# Reshaping a minibinder against a MarR family regulator

The surface covered by this binder ran from a group of helices, where arginines border a nonpolar patch, to neighboring strands bearing leucine, asparagine and tyrosine side chains. It belongs to a MarR family transcriptional regulator from Alphaproteobacteria.

Target sequence: MSGQREKMREEVRFRVLRLLEENPELSQRELAARVGVSVGGMHYVLNALVQKGLVKLGNFTASDDRRRYAYILTPKGLSAKAALTSRFLRRKLEEYEALKAEIEALQQEVDAQSDAERASIETPPERTAPAKSAKAGRT

The binder, 69 residues long, met this surface with three helices and a loop.

Starting binder sequence: SSGASEEEILEALKELMEAFQEFWFDAEEEGGYIDDEEFEEFMAKQKERAAAVGMTLEEALDLMFDLQQ

Backbone model:
């Protein structure tokens, strides 16, 4: 029933997996900023990805000799990212086709207005407005 | 409902959120080090908390994300 929230979570998971594939050393704060969610929300997404086995934690020593951890995609995570890529491409194509259809409908509406204005100029009514229009009443 | 009221679920989620925030705050203060055994024990405990109100930990984490937007 919460299909909208599930789609949002899928999109966030997809964007996180893509970012981590490109740079596994991104922090929760950096991921949250790039994805556009709160740091607290990113925290829960990352823990869910670890719990699902799509991402694992690794400890390392950074160049400043501080211990840090990184989020590393597992083989299962790479497969999940590939599957999400296909679904989001399909979704984006559907959105594109819907938008294209809407634009075409609006264009035809604009064209019809121009045709009506041209027809009004070419055949001005000389008779009084209450007279019955000669174009009325046919199928 | 299957054994847990809405209030019981919300209270469990609040407890889970506090536990996750505390665990990661502590890890950050220790320079970002996370002991594997400590993390596994922590996650097992949170899984039990979620189960107490009829949820998987995955479901609870998804709900906690929704609450944090």
């Amino acid at each position: 029933m919460s299909g909208q929230r599930e789609k949002m979570r899928e999109e966030v998971r997809f964007r996180v997996l893509r970012l981590l594939e490109e740079n596994p050393e991104l922090s929760q704060r950096e991921l949250a900023a790039r994805v556009g969610v709160s740091v607290g929300g990113m925290h829960y997404v990352l823990n869910a990805l670890v719990q699902k086995g799509l991402v694992k934690l690794g400890n390392f020593t950074a160049s400043d000799d501080r211990r840090r951890y990184a989020y590393i995609l597992t083989p299962k995570g790479l497969s999940a990212k590939a599957a999400l890529t296909s679904r989001f491409l399909r979704r984006k194509l559907e959105e594109y086709e819907a938008l294209k259809a809407e634009i075409e409908a609006l264009q035809q509406e604009v064209d019809a207005q121009s045709d009506a204005e041209r027809a009004s100029i070419e055949t001005p009514p000389e008779r009084t407005a209450p007279a019955k229009s000669a174009k009325a009443g046919r199928t | 409902s299957s054994g847990a009221s809405e209030e019981e679920i919300l209270e469990a989620l609040k407890e889970l959120m506090e536990a996750f925030q505390e665990f990661w705050f502590d890890a950050e203060e220790e320079g970002g080090y996370i002991d594997d055994e400590e993390f596994e024990e922590f996650m097992a405990k949170q899984k039990e908390r979620a189960a107490a109100v009829g949820m998987t930990l995955e479901e609870a984490l998804d709900l906690m994300f929704d609450l944090q937007q």

Every structure, and every verdict on whether binding rose, fell or held, was computed rather than measured. Each mutant was made from the running best and compared with it, beginning with the starting design.

## L61F and D62Q

The first mutant changed adjacent residues in binder helix 3. Leu61 had rested against target Asn47 and Ala48, while Asp62 formed a salt bridge with target Arg9. Predicted binding was far weaker, and the model found no reliable placement for the binder. A bulkier ring may have crowded the interface, or the lost charge may have mattered; the pair could not separate these effects.

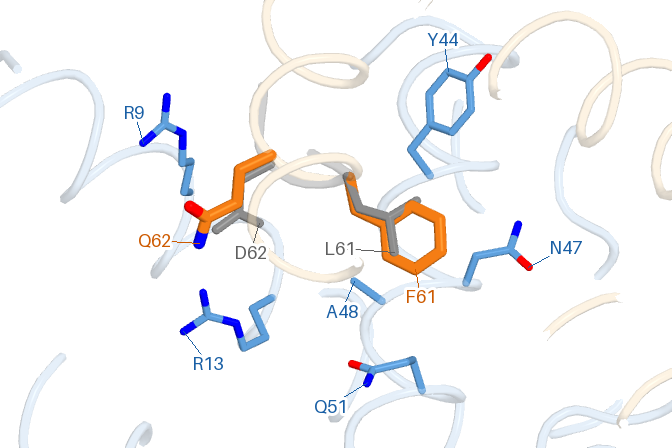
L61F and D62Q near target Arg9, Asn47 and Ala48, with old side chains in gray, new ones in orange and target residues in blue. These views use one predicted model apiece and draw its polar contacts as dashes; the text goes by what most predictions agree on, which may be fewer bonds.

## Y33K

Tyr33, in the binder's loop, lay against target Asn59 and was exchanged for lysine. The substitution was predicted to be damaging. Lys33 touched target Arg67 instead, bringing positive charges close together. Losing the flat aromatic surface probably hurt, and repulsion may have added to the cost.

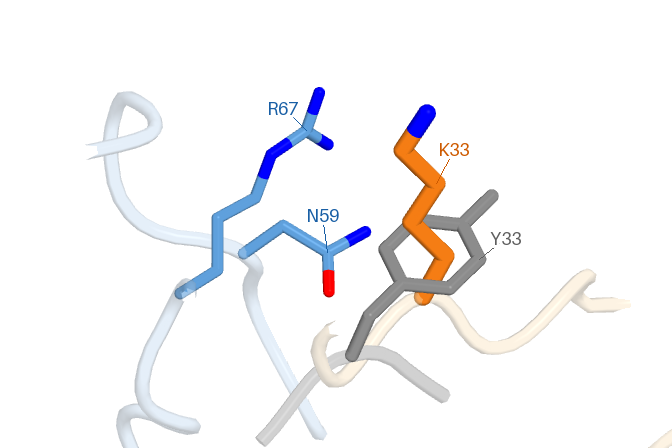
Y33K beside target Asn59 and Arg67.

## D66L

Leucine replaced Asp66 of binder helix 3, another salt-bridge partner of target Arg9. By the model, this mutant was less likely to bind. Its bound arrangement was uncertain, but a purely nonpolar side chain may be a poor neighbor for this charged part of the target.

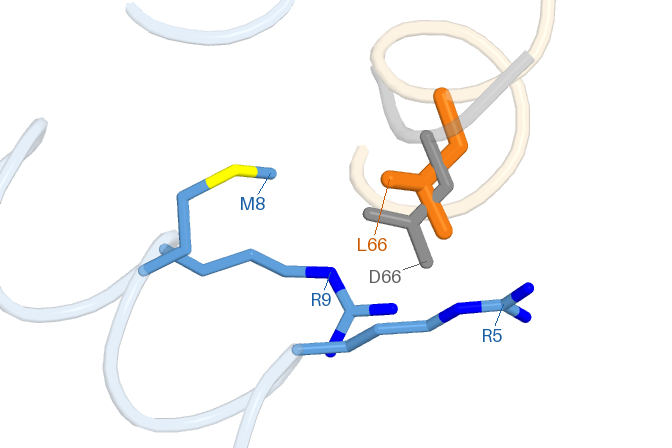
D66L with target Arg5, Met8 and Arg9.

## L61K

Binder Leu61, which met target Asn47 and Ala48, was next changed alone, to lysine. Predicted binding became much weaker, with no dependable complex to inspect. Burying a charge without a partner is costly, so the site plausibly suited a nonpolar side chain of leucine's size.

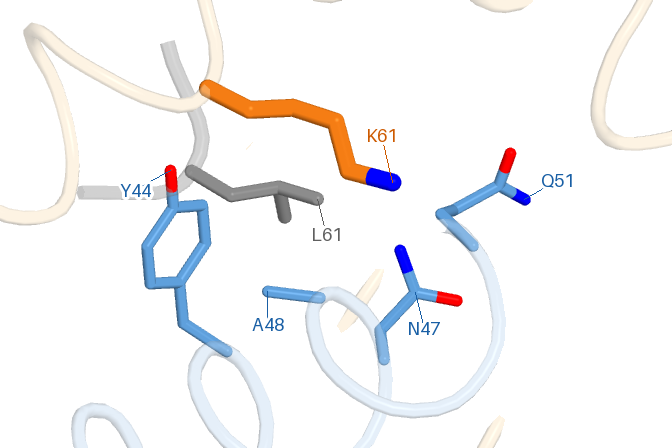
L61K among target Tyr44, Asn47, Ala48 and Gln51.

## Y33F

This substitution removed only the hydroxyl from binder Tyr33, the neighbor of target Asn59. It was predicted to be tolerated, with binding about unchanged, and the running best kept its tyrosine. Phe33 still leaned on Asn59, suggesting that the ring supplied the useful contact and the hydroxyl added little.

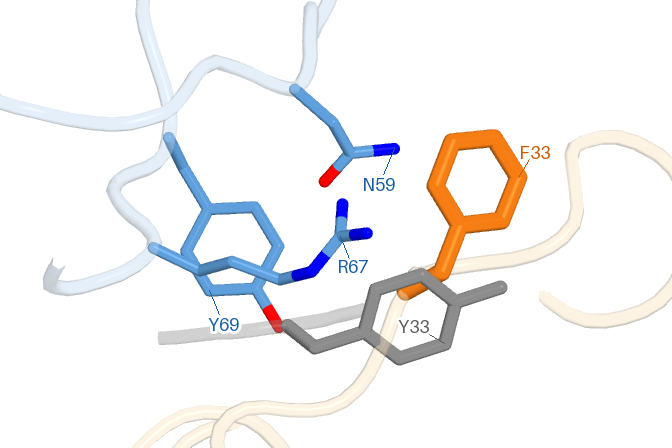
Y33F alongside target Asn59, Arg67 and Tyr69.

## I34L and F65D

Ile34 in the binder's loop touched target Leu57 and Tyr69, and its backbone hydrogen-bonded to Asn59. Binder Phe65, on helix 3, nestled among target Arg9, Val12, Val37, Gly41 and Val45. With leucine and aspartate in their respective places, the design was far less likely to bind, by the model, and could not be positioned reliably. A carboxylate among valines seems the likelier culprit, although the altered branching at position 34 was never tested alone.

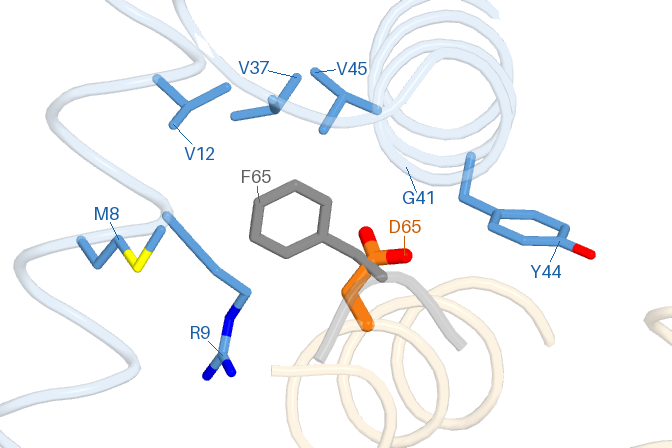
F65D overlaid on the earlier design's pose, near target Val12, Val37 and Val45.

## G32I and D62E

Isoleucine replaced the binder's loop residue Gly32, which only grazed target Asn59, Arg67, Arg68 and Tyr69. Binder Asp62, paired with target Arg9, was lengthened to glutamate. The combination was predicted to be severely damaging and gave no trustworthy structure. Because glutamate preserves the charge, suspicion falls more on G32I: glycine permits backbone turns that a branched residue resists.

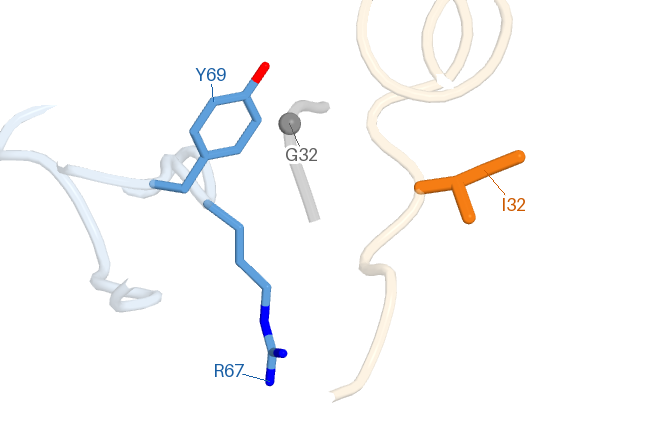
G32I superimposed on the earlier design's pose, beside target Arg67 and Tyr69.

## M17F

Met17 of binder helix 1, in contact with target Tyr44, became phenylalanine. Much weaker predicted binding followed, and the model settled on no clear binding mode. Although aromatic rings can pair well, methionine's flexible chain may have fitted a space that a rigid ring could not.

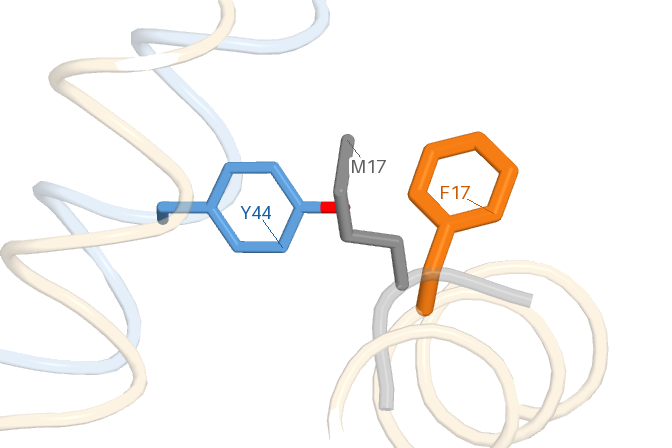
M17F next to target Tyr44.

## F20Q and F65H

Two binder phenylalanines became polar: Phe20 on helix 1, which touched target Asn47, and Phe65, which occupied the target's valine-lined patch. The model rated this mutant far less likely to bind and left its placement unresolved. Both substitutions gave up hydrophobic surface, a plausible cause, but their shares of the loss are unknown.

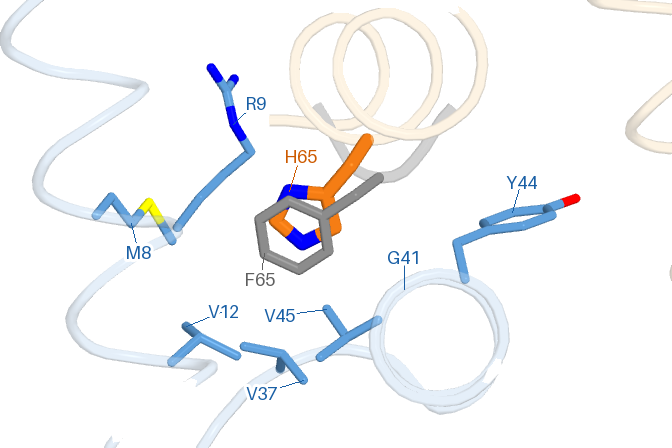
F65H laid over the earlier design's pose, with target Arg9, Val12, Val37 and Val45.

## F39Y and Q68S

Phe39 of binder helix 2 sat against target Val50 and Leu57. Binder Gln68, at the end of helix 3, touched target Gly40, Gly41 and Tyr44 and made a backbone hydrogen bond to Ser38. Changing them to tyrosine and serine made predicted binding stronger, and this mutant became the running best.

Tyr39 kept the ring's contacts and added a hydrogen bond to target Asn47. Ser68 retained the Ser38 bond and Tyr44 contact while hydrogen-bonding to the backbone of target Gly41. Either new hydroxyl, or both, could explain the gain.

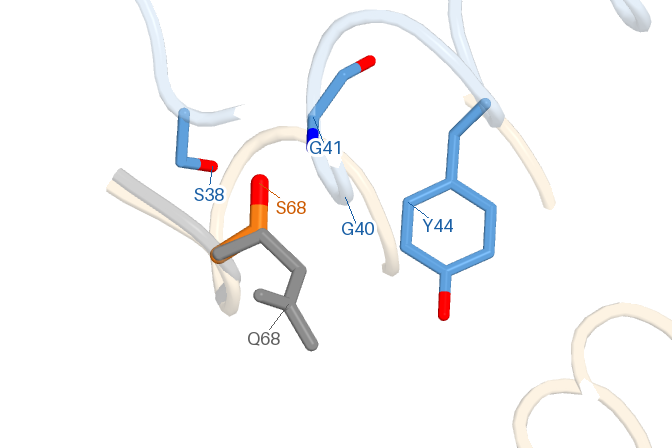
Q68S with target Ser38, Gly40, Gly41 and Tyr44.

## W24M

Methionine replaced Trp24 of binder helix 1, whose ring had spanned target His43, Asn47, Leu57 and Tyr69. Predicted binding was weaker. Met24 reached only His43 and Tyr69, and elsewhere binder Ser68 lost its bond to target Gly41. A slender chain probably covered this broad site less well than an aromatic ring.

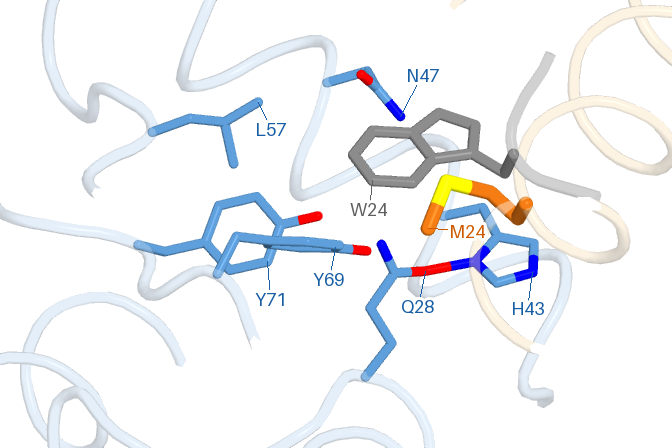
W24M amid target His43, Asn47, Leu57 and Tyr69.

## Y33W and D66Q

Binder Tyr33, against target Asn59, was enlarged to tryptophan. Binder Asp66, then touching target Arg5 and salt-bridged to Arg9, became glutamine. Together the substitutions were predicted to be advantageous, and both were carried forward.

Trp33 contacted target Arg67 as well as Asn59, and binder Met43 gained a contact with target Asn47. Gln66 merely brushed Arg5 and Arg9. Binder Asp62 lost salt bridges to target Arg9 and Arg13, but also escaped the like charge of target Glu6. A large ring against arginine is often favorable and may have driven the gain, though neither substitution was isolated.

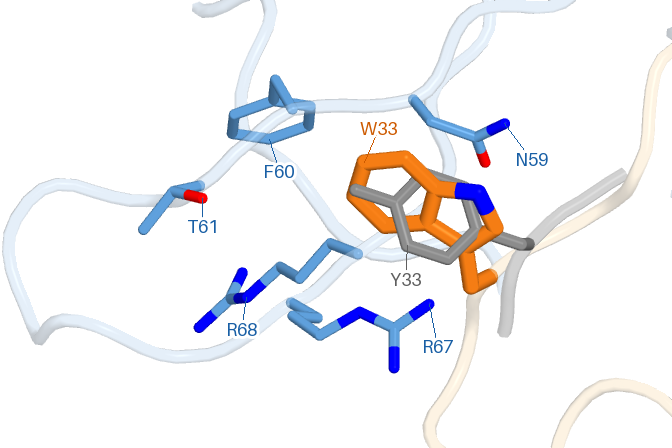
Y33W near target Asn59 and Arg67.

## F20Y

A hydroxyl was added to binder Phe20, which now lay against target Tyr44 and Asn47. By the model, the mutant was much less likely to bind. Tyr20 touched the same residues, so the contacts did not explain the drop. Burial of a hydroxyl without a partner is one possibility.

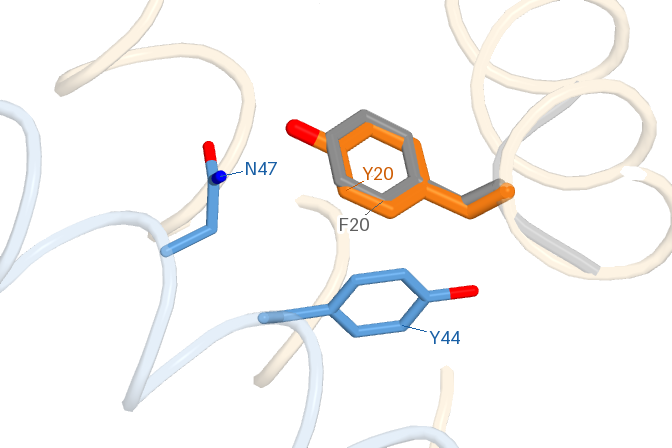
F20Y beside target Tyr44 and Asn47.

## M17I and F65S

Isoleucine took the place of binder Met17, beside target Tyr44, and serine that of binder Phe65, among the target's valines. Predicted binding was far weaker, and no convincing complex emerged. Serine would probably leave the nonpolar patch largely uncovered, and a branched residue at position 17 may also have fitted poorly.

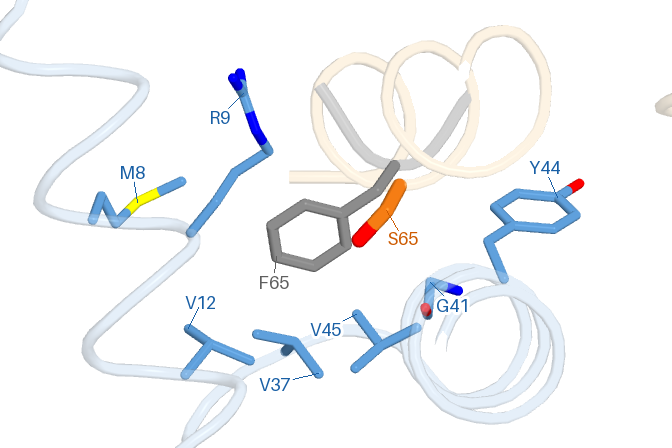
F65S mapped onto the earlier design's pose, near target Val12, Val37, Gly41 and Val45.

## W24Y

Binder Trp24, by this stage in contact with target His43, Tyr69 and Tyr71, was changed to tyrosine. The model judged this mutant more likely to bind, making it the running best. Tyr24 stayed against His43 and Tyr69 and formed hydrogen bonds with target Asn47 and Tyr71. It probably succeeded by keeping an aromatic face, which methionine lacked, while putting a hydroxyl within reach of polar partners.

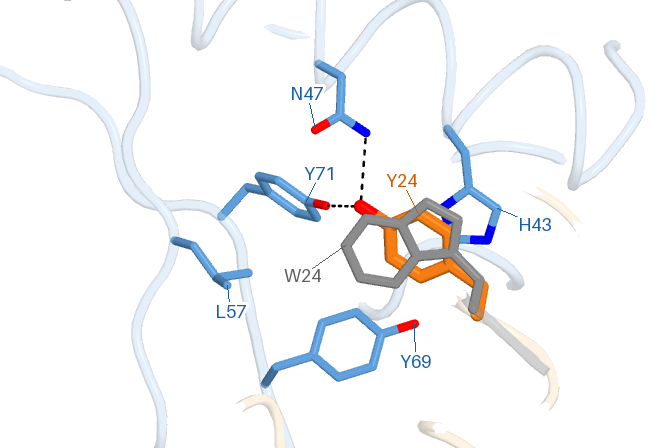
W24Y among target His43, Asn47, Tyr69 and Tyr71.

## W33E and K45E

Glutamate replaced both binder Trp33, which covered target Asn59 and Arg67, and Lys45 of binder helix 2, which had no lasting target contact. The pair was predicted to be highly damaging, leaving the binding geometry undefined. Any attraction to Arg67 apparently failed to make up for the lost ring, although the charge reversal at position 45 could also have unsettled an already acidic binder.

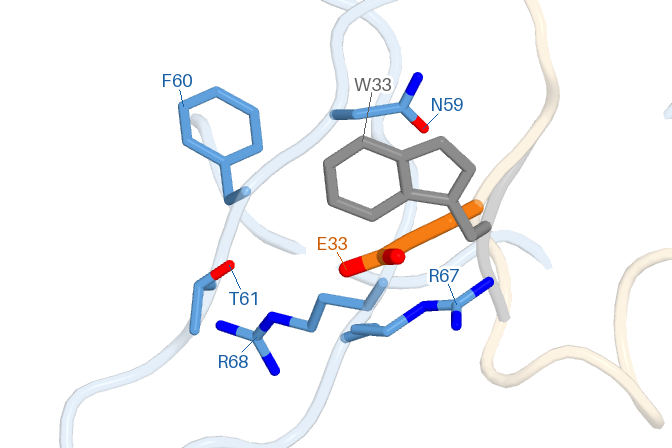
W33E placed on the earlier design's pose, by target Asn59 and Arg67.

## E28D

Glu28 of binder helix 1 only skimmed target Arg29 and Tyr69, and was shortened to aspartate. Predicted binding was much weaker, with no secure placement. Such light contacts do not account for so large a loss; aspartate's shorter reach or lower helix propensity might.

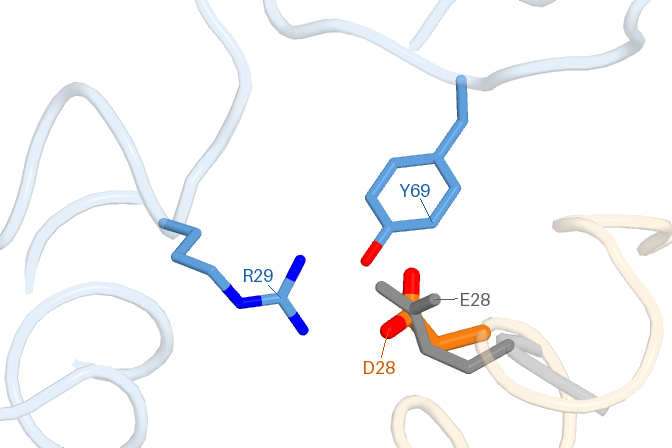
E28D overlaid on the earlier design's pose, with target Arg29 and Tyr69.

## F65E

Here binder Phe65, lodged between target Arg9 and the valine patch, was changed alone, to glutamate. The result was far less likely to bind, by the model, and lacked a credible bound structure. This isolated a loss at position 65, suggesting that nonpolar coverage mattered more than a possible charge pairing with Arg9.

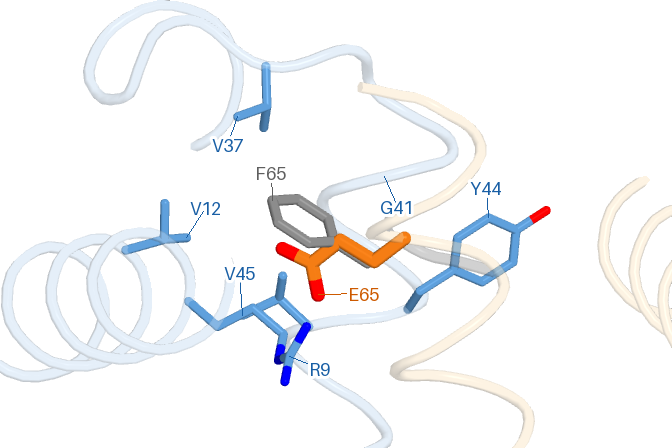
F65E superimposed on the earlier design's pose, amid target Arg9, Val12, Val37 and Val45.

## Q21H and W33E

Gln21 of binder helix 1, with no persistent target contact, became histidine, while binder Trp33, against target Asn59 and Arg67, again became glutamate. Predicted binding was far weaker, and the complex could not be modelled with confidence. Similar losses with different companion substitutions pointed to W33E, without proving it responsible.

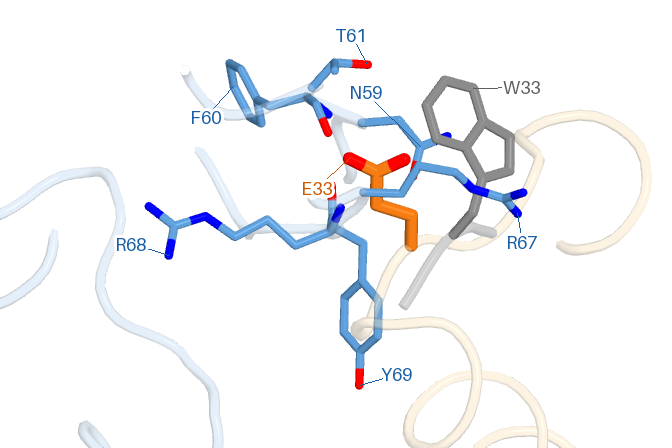
W33E laid over the earlier design's pose, near target Asn59, Arg67 and Tyr69.

## The design with W24Y, Y33W, F39Y, D66Q and Q68S

The overall best was the mutant that added W24Y to the two pairs already retained. Its predicted binding was far stronger than that of the starting design, and its interface was modelled with confidence.

Final binder sequence: SSGASEEEILEALKELMEAFQEFYFDAEEEGGWIDDEEYEEFMAKQKERAAAVGMTLEEALDLMFQLSQ

In this complex, binder Tyr24 and Tyr39 both hydrogen-bonded to target Asn47. The binder's loop held the target's strands through backbone hydrogen bonds, from Gly32 to target Tyr69 and from Ile34 to target Asn59. Binder Ser68 still touched target Tyr44, but its earlier hydrogen bonds were absent.

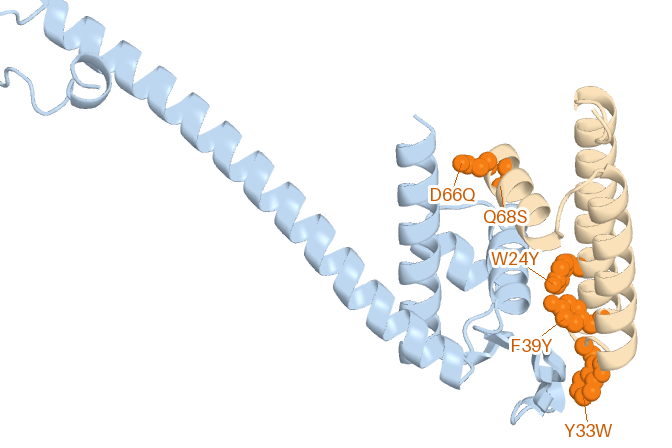
The whole final complex, with the target in pale blue, the binder in pale orange and side chains that differ from the start as orange spheres.

## What this target wants from a binder

Against the target's helices, the predictions favored closely fitted nonpolar side chains: binder Phe65 on target Val12, Val37 and Val45, and binder Met17, Phe20 and Leu61 around target Tyr44, Asn47 and Ala48. They favored tyrosine at binder position 24 and, on less direct evidence, 39, where hydroxyls could reach target Asn47. In the binder's loop, they favored an aromatic residue at 33, facing target Asn59 and Arg67, with Gly32 and Ile34 left in place.

At the charged margins, the best design paired binder Glu58 with target Lys52 and binder Asp62 with target Arg13. Binder position 66 could do without its salt bridge, accepting polar glutamine alongside Y33W, whereas leucine there was disfavored.

The predictions argued against charge at binder positions 33, 61 and 65, and against removing the ring at 24. They also warned against assuming that a conservative substitution is safe: M17F, F20Y and E28D each made predicted binding far weaker on its own.